# Editing a nanobody against a TonB C-terminal domain-containing protein

The target was a TonB C-terminal domain-containing protein from Crocinitomicaceae.

Target sequence: MKKLNAILFFALFLTTTAFGQISGDVVKDNRKITTELPYVIEGHITGKITIQISVDALGDISSSKVLDDKSTIKSTPAKIKALNHVSKFKFEPGTWFPKFHQGEIVITMVRPN

Starting nanobody, numbered sequentially along the chain: QVQLQESGGGLVQAGGSLRLSCAASGRIPDFYENGWYRQAPGKERELVATIDFDGAIDYADSVRGRFTIARDNAKNTVYLQMNSLNPEDTAVYYCNAQQLNRRGFSFKNYWGQGTQVTVSS

Computed backbone of the complex, before any changes:
């Protein structure tokens, strides 16, 4: 009984925490992410960094850029860390997707203790 | 614009060696990482080796001790020395370059067209 309730709680929690972290054409076209990378990372400052992405037919991030007007962090080291982290995301491959498949990823940075 | 061209692939017997080259055209002063990847028929592309702009190197476990990545910045060329080849190394090998624009906070990822490596038993 308790193990079943714990499984349902984790599944529901994961579903609710995934909303709003990725947006754009990749979500509208239901293109699946194949990596299990966190959207919350540690850094020296707390805030959000929004990164525009372009995904190629292989599912790789072919380019990305920090969107300063959709970010709360201005720190150069924090932006570089988030950019490097997002570069490792991968999506399902497919030539039926747009050649430059657009999206946005929001990275939340938290300062540890 | 950056273009990558691989060369040095071919047919080799098991236990043999090959050296792959990846020449980059254009000016690439801000590469974050260079890498070699491979894809066998029916499999996903996998990482083989990387070298970052500081020169730190990482290898896939399956090639560690047999393969060596090196970068010659004067020639804008990245190499993969492949020794003790076995049939499981048969794949198309792709060169990768990742460029970071630190002033504009942007990233670009470049791939070569691939070179075939075939290892016969």
């Amino acid at each position: 009984m308790k193990k079943l309730n714990a499984i349902l709680f984790f599944a529901l929690f994961l579903t609710t925490t995934a909303f709003g972290q990725i947006s754009g054409d990749v979500v509208k076209d239901n293109r699946k992410i194949t990596t299990e990378l966190p959207y919350v990372i540690e850094g020296h400052i707390t805030g959000k960094i929004t990164i525009q992405i372009s995904v190629d037919a292989l599912g790789d991030i072919s380019s990305s850029k920090v969107l300063d007007d959709k970010s709360t962090i201005k720190s150069t080291p924090a932006k570089i860390k988030a950019l490097n982290h997002v570069s490792k995301f991968k999506f399902e491959p497919g030539t039926w997707f747009p050649k430059f498949h657009q999206g946005e990823i929001v990275i939340t940075m938290v300062r540890p203790n | 614009q950056v273009q990558l061209q691989e060369s040095g692939g071919g047919l080799v017997q098991a236990g043999g060696s090959l050296r792959l080259s990846c020449a980059a055209s254009g000016r690439i002063p801000d590469f974050y990482e260079n890498g070699w990847y491979r894809q066998a028929p029916g499999k996903e592309r996998e990482l083989v080796a990387t070298i970052d702009f500081d020169g730190a190197i990482d290898y896939a476990d399956s090639v560690r001790g047999r393969f060596t990545i090196a970068r010659d910045n004067a020639k804008n060329t990245v190499y993969l020395q492949m020794n003790s080849l076995n049939p499981e190394d048969t794949a198309v090998y792709y060169c990768n370059a990742q460029q970071l624009n630190r002033r504009g906070f942007s990233f670009k990822n470049y791939w070569g067209q691939g070179t075939q490596v075939t290892v016969s038993s």

All structures and binding effects described here were inferred by computation, not observed in experiments.

## L100M/F105Q/F107Y

The first candidate changed the binder's CDR3 loop. L100 had rested on target I80 and L83, F105 on target V66, T76, K79 and I80, and F107 on target L83 and S87. Both phenylalanines also made backbone hydrogen bonds to a target strand.

Set against the running best, still the starting design, the variant's predicted binding was far inferior. No reliable pose emerged. Added polarity may have suited this largely hydrophobic patch poorly, though no single edit could be blamed.

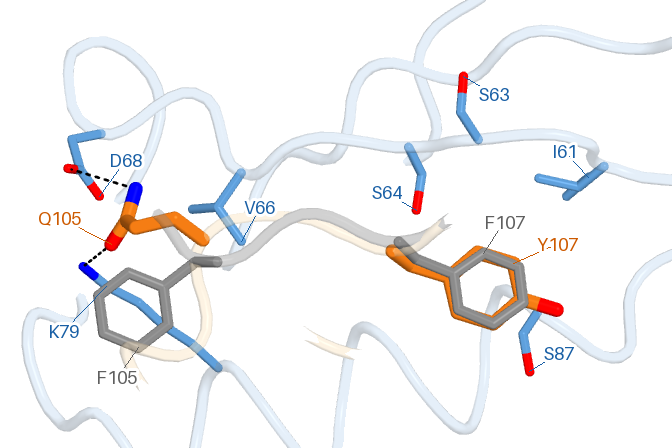
F105Q/F107Y near target S64, V66, K79 and S87, with old side chains in gray, new ones in orange and target residues in blue. Throughout, dashed lines are the polar contacts of just the one model drawn; the discussion ignores those that don't recur across predictions.

## S106H/F107M/N109W

Binder S106 had touched target K65, and F107 had covered target L83 and S87. Binder N109 had hydrogen-bonded to the backbone of target I61 and S62.

Next to the running best, this variant was predicted to bind far worse. Its placement was uncertain, perhaps because the rings at 106 and 109 crowded the strand pairing.

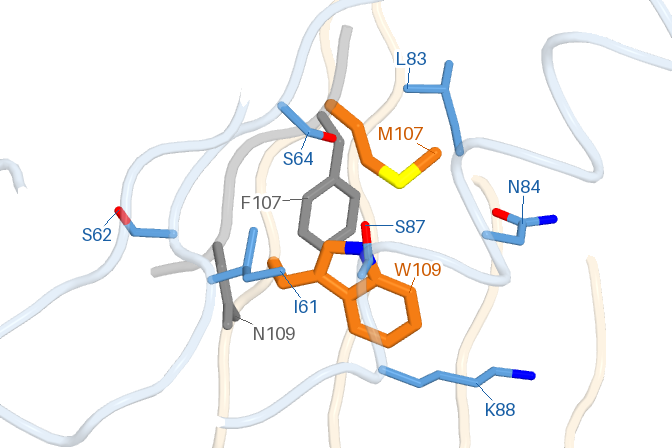
F107M/N109W near target I61, S62, L83 and S87.

## F105R

Binder F105 had lain between the target's strand, at V66, and its helix, at T76, K79 and I80.

With F105R, modelled binding appeared greatly diminished, and no dependable pose remained. This lone edit probably put a positive charge where a nonpolar group was needed, close to the positive target K79.

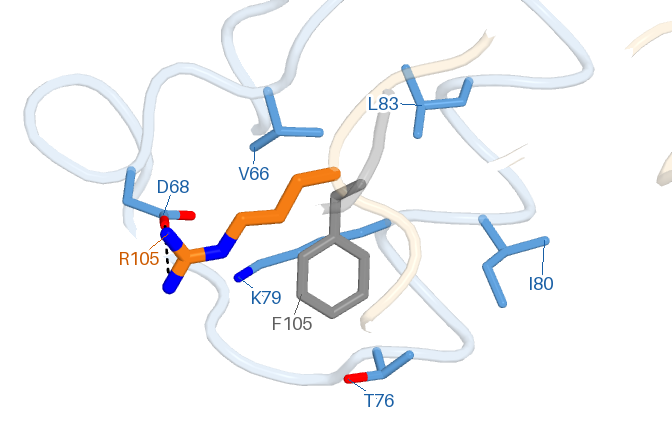
F105R near target V66, T76, K79 and I80.

## R102K/S106Y

Binder R102 had only grazed target I80, while S106 had leaned on target K65.

R102K/S106Y was predicted to make a much looser binder than the running best, with no settled position on the target. R102K conserved charge, making the bulky tyrosine the likelier, though unproven, cause.

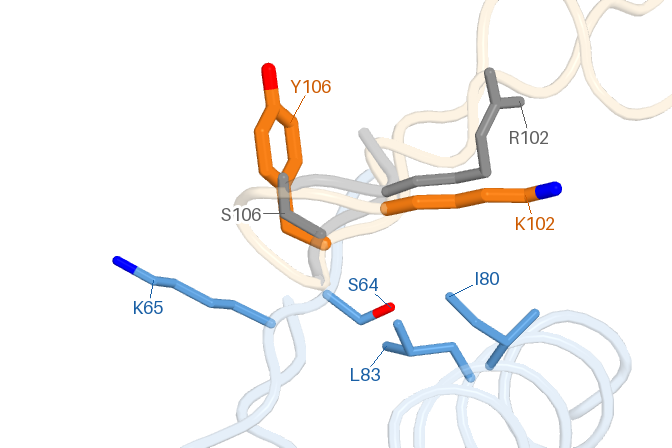
R102K/S106Y near target S64, K65, I80 and L83.

## F105Q/N109V

Binder F105 had bridged the target's strand and helix, and N109 had held the backbone of target I61 and S62.

Against the running best, computed binding was far inferior, and the complex was poorly defined. Glutamine would offer less hydrophobic surface, and valine's side chain cannot hydrogen-bond. Either could have mattered.

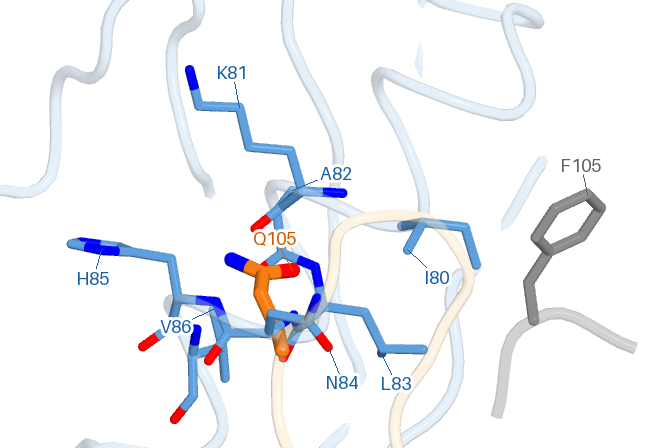
F105Q near target I80, L83 and N84, with the variant laid onto the earlier design's pose.

## F107M/N109Q

Binder F107 had met target L83 and S87, with its backbone bonded to target S64. N109 had engaged target I61 and S62.

This variant was predicted to bind far better than the running best, and replaced it. M107 kept the backbone bond and packed against target L83 and N84. Q109 kept the bonds to I61 and S62 while also touching and hydrogen-bonding to target S87. Elsewhere, binder E33 gained a salt bridge with target K88.

Flexible methionine may have made room for the longer glutamine to reach the helix. F107M had also appeared in a much weaker candidate, so the credit belonged to the pair.

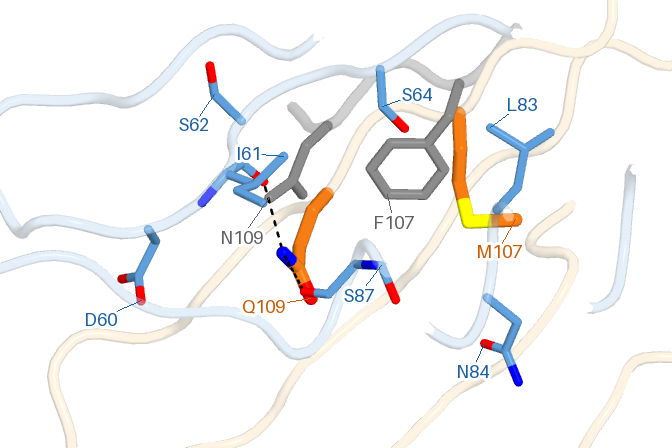
F107M/N109Q near target I61, S62, S64, L83, N84 and S87.

## L100M/S106G

Binder L100 had sat against target I80, and S106 against target K65.

With these edits, predicted binding appeared diminished. M100 shifted to target L83, while G106 merely brushed target S64, K65 and L83. Leaving I80 could have been costly, as could glycine's flexibility within a paired strand.

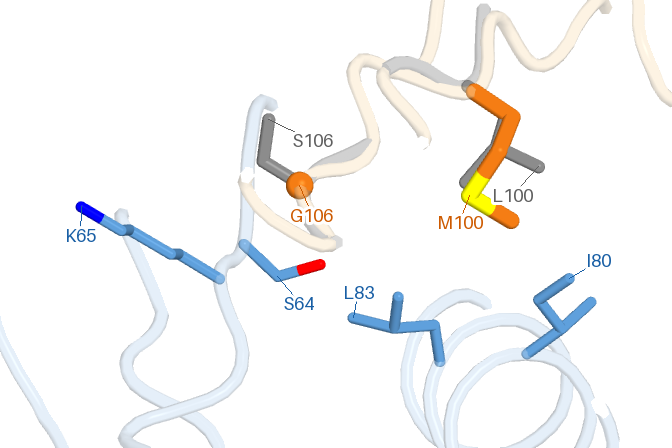
L100M/S106G near target S64, K65, I80 and L83.

## L100K/K108N

Binder L100 had covered target I80, whereas K108 had scarcely reached target S62 and S63.

L100K/K108N was expected to make a much looser binder than the running best. No trustworthy pose was found. A charge beside hydrophobic I80 was a plausible cause, although K108N was not tested separately.

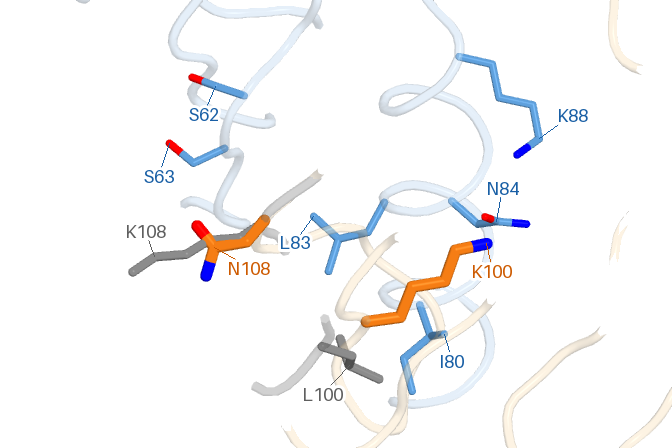
L100K/K108N near target S62, S63, I80 and L83, with the variant laid onto the earlier design's pose.

## Y32I/F105Y

Binder Y32, in CDR1, had touched target I80, and F105 had nestled against target V66, T76 and K79.

Compared with the running best, modelled binding was far inferior, with no clear docking position. Isoleucine may have fallen short of I80, or the added hydroxyl at 105 may have fitted badly.

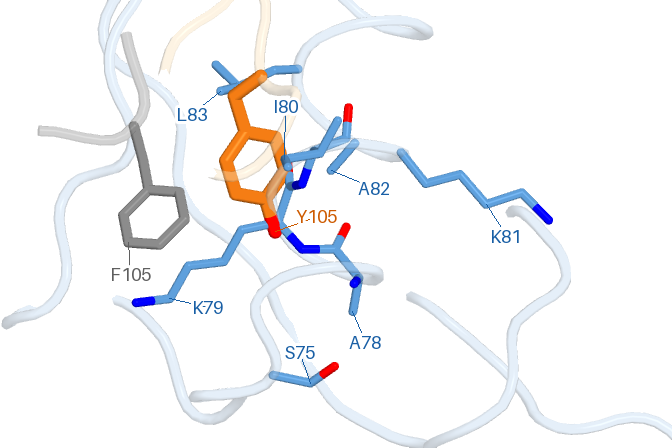
F105Y near target K79, I80 and L83, with the variant laid onto the earlier design's pose.

## Q98L

Binder Q98, in CDR3, had hydrogen-bonded to target N84 and S87.

Next to the running best, Q98L was predicted to bind better, and it was carried forward. L98 packed against target S87, while binder M107 lost contact with target N84. These contacts did not clearly explain the gain. The old hydrogen bonds may not have repaid the cost of stripping water from glutamine.

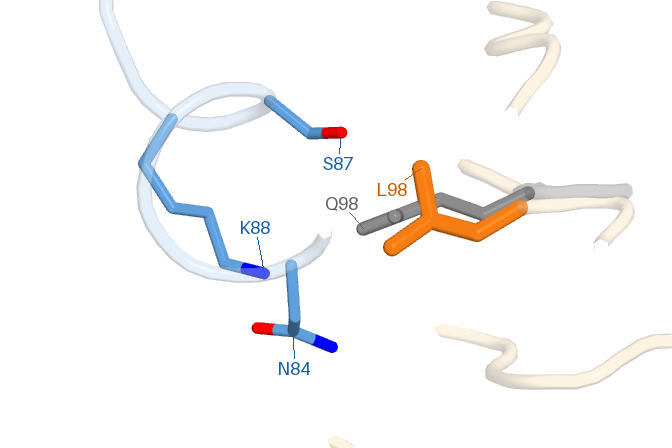
Q98L near target N84, S87 and K88.

## L100F/F105H/M107F

Binder L100 had contacted target I80, F105 the patch around target V66, and M107 target L83.

With these edits, computed binding appeared reduced. F100 stayed on I80, and F107 touched target L83 and N84. H105 gained a hydrogen bond to target T76 but lost I80. The backbone bonds survived, so the rings may simply have fitted less well together.

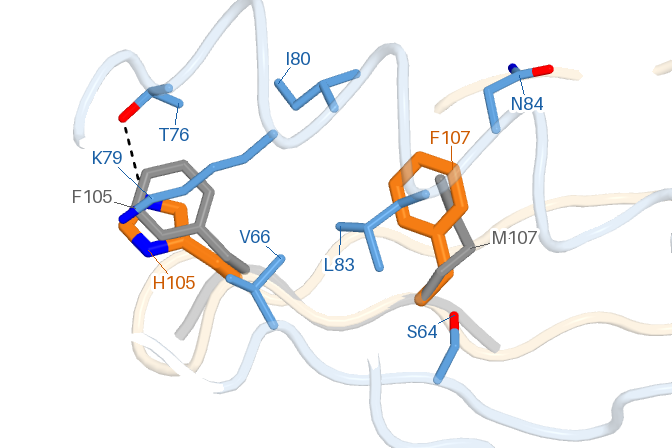
F105H/M107F near target S64, V66, T76, I80, L83 and N84.

## L100R

Binder L100 had made a hydrophobic contact with target I80.

L100R was predicted to make a much looser binder than the running best. R100 still lay against I80, but binder F105 no longer did. The long, charged side chain probably disturbed the nonpolar cluster, showing that a retained contact need not be a favorable one.

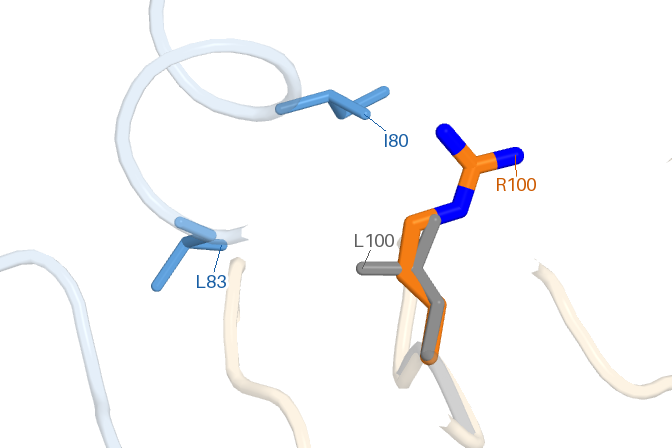
L100R near target I80 and L83.

## L98W/L100V

Binder L98 had rested on target S87, and L100 on target I80.

Set against the running best, predicted binding was far inferior, and the binder could not be placed reliably. Tryptophan may have crowded the helix, or the shorter valine may have left a gap.

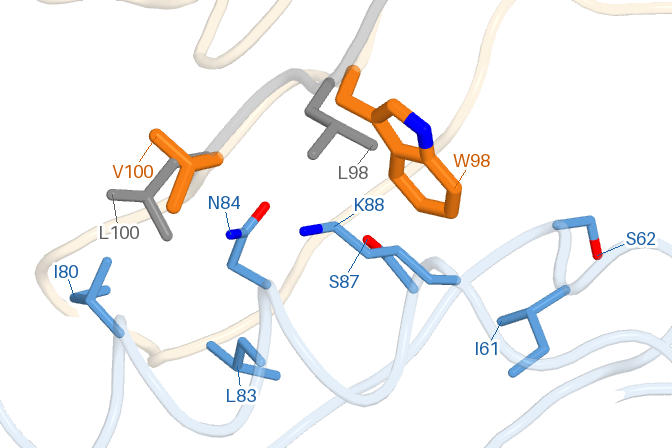
L98W/L100V near target I80, N84, S87 and K88.

## D54R/Q99E/F105M

Neither binder D54, in CDR2, nor Q99, in CDR3, had touched the target consistently. F105 had packed against target V66, T76, K79 and I80.

This variant was modelled as binding better than the running best, and all its edits were kept. M105 preserved those contacts and the backbone bond to V66, while R54 and E99 made no lasting contact. Methionine may have molded itself better to the patch, but indirect effects of the charge changes could not be excluded.

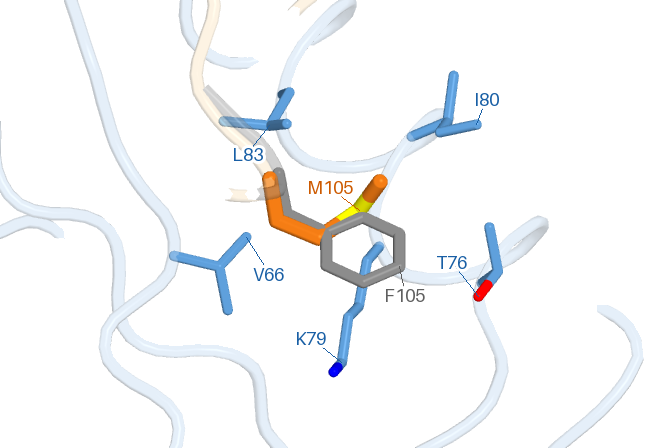
F105M near target V66, T76, K79 and I80.

## L98S/M105I

Binder L98 had by then only skimmed target N84, S87 and K88, while M105 had filled the space between target V66 and the helix.

With L98S/M105I, predicted binding appeared sharply diminished, leaving no credible pose. Isoleucine, branched near its backbone, may have had an unsuitable shape despite being hydrophobic. Shrinking 98 to a polar serine could also have contributed.

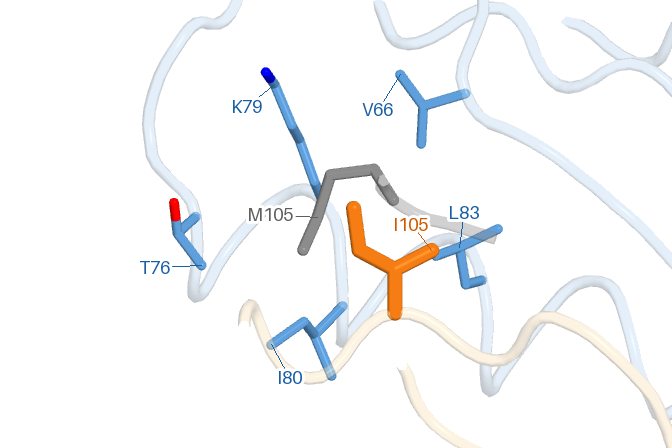
M105I near target V66, T76, K79 and I80, with the variant laid onto the earlier design's pose.

## D30N/A56I

Binder D30, in CDR1, and A56, in CDR2, had made no persistent target contact.

D30N/A56I was predicted to bind neither appreciably tighter nor looser than the running best, which stayed. Neither new residue engaged the target. The salt bridge from binder E33 to target K88 disappeared, suggesting it was not essential.

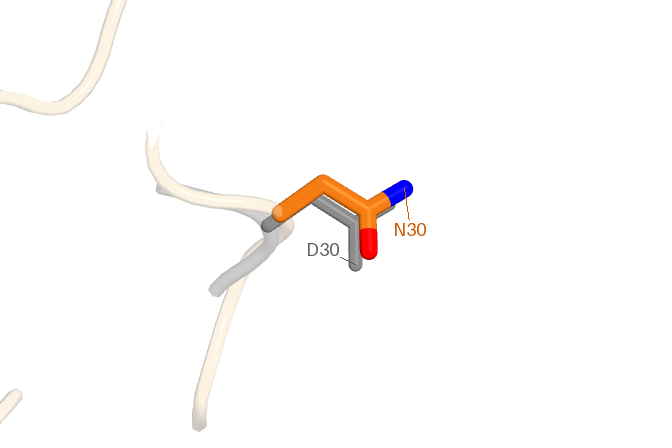
D30N, with no target residue close enough to be drawn.

## I28T

Binder I28, in CDR1, had had no regular contact with the target.

Against the running best, computed binding was nearly indistinguishable, and the edit was dropped. T28 also stayed clear. A like-charge approach between binder R45 and target K90 vanished without evident benefit.

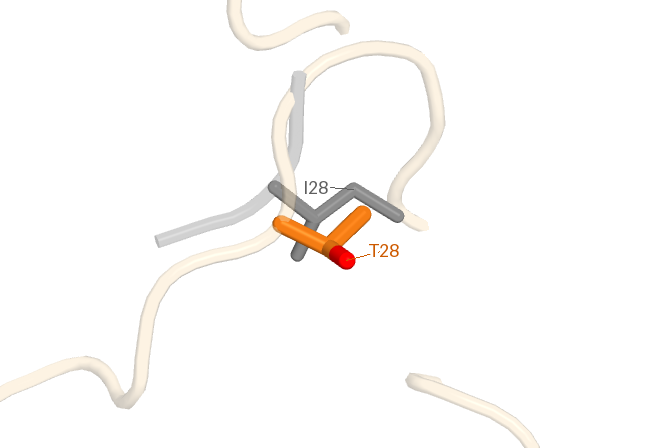
I28T, with no target residue near enough to be drawn.

## N34T/R103G

Binder N34, in CDR1, and R103, in CDR3, had lacked stable target contacts.

The variant was predicted to bind about as well as the running best, and was not kept. Neither replacement engaged the target, which probably explained the tolerance. Binder R45 again lost its proximity to target K90.

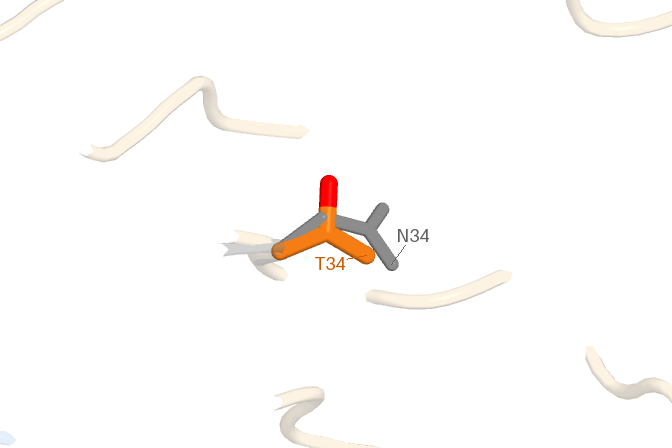
N34T, with no target residue within drawing range.

## N34T/G104S

Binder N34 had made no sustained contact, and G104 had just brushed target K65.

With N34T/G104S, modelled binding appeared essentially unaffected, so the running best stood. T34 remained unengaged and S104 only grazed K65, suggesting there was room for a small side chain.

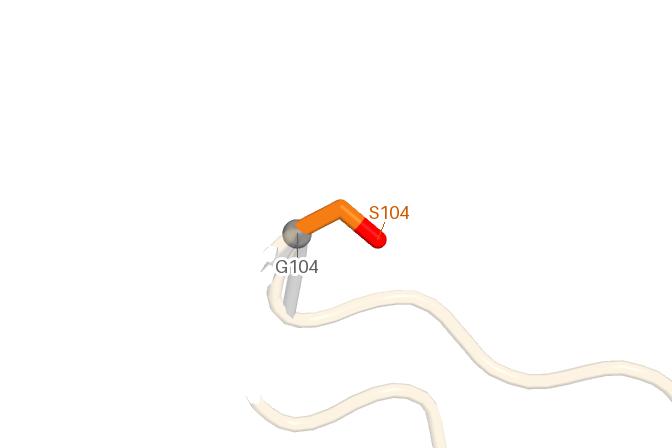
G104S, with no target residue close enough to be shown.

## The resulting design

The overall best carried D54R/Q98L/Q99E/F105M/F107M/N109Q. It was predicted to bind far better than the starting nanobody, through a confidently modelled interface.

Final sequence: QVQLQESGGGLVQAGGSLRLSCAASGRIPDFYENGWYRQAPGKERELVATIDFRGAIDYADSVRGRFTIARDNAKNTVYLQMNSLNPEDTAVYYCNALELNRRGMSMKQYWGQGTQVTVSS

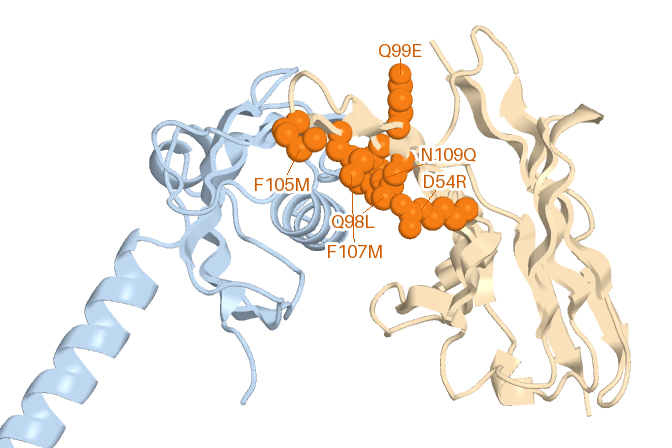
The whole final complex, with the target in pale blue, the binder in pale orange and side chains that differ from the start as orange spheres.

## What this target wanted from a binder

The predictions favored a CDR3 that paired with the target's strand while covering the neighboring helix. Binder positions 105, 107 and 109 carried the backbone bonds, to target V66, S64 and S62 respectively.

The favored side chains were leucine at binder 100 against target I80, methionine at 105 between target V66 and the helix, and methionine at 107 on target L83. Glutamine at 109 linked target I61 and S87. Both methionines and the glutamine arrived alongside other edits, so their individual shares remained uncertain. Leucine at 98 outdid glutamine on its own, and serine at 106 was never bettered.

Around this core, binder Y32 touched target I80, E33 and Y37 engaged target K88, and R45 and W111 met target D60.

The clearest thing to avoid was arginine at binder 100 or 105. Candidates with polar residues at 105, rings or glycine at 106, or tryptophan at 98 or 109 also had weaker predicted binding, though always with other edits present. Edits confined to positions with little or no target contact changed little.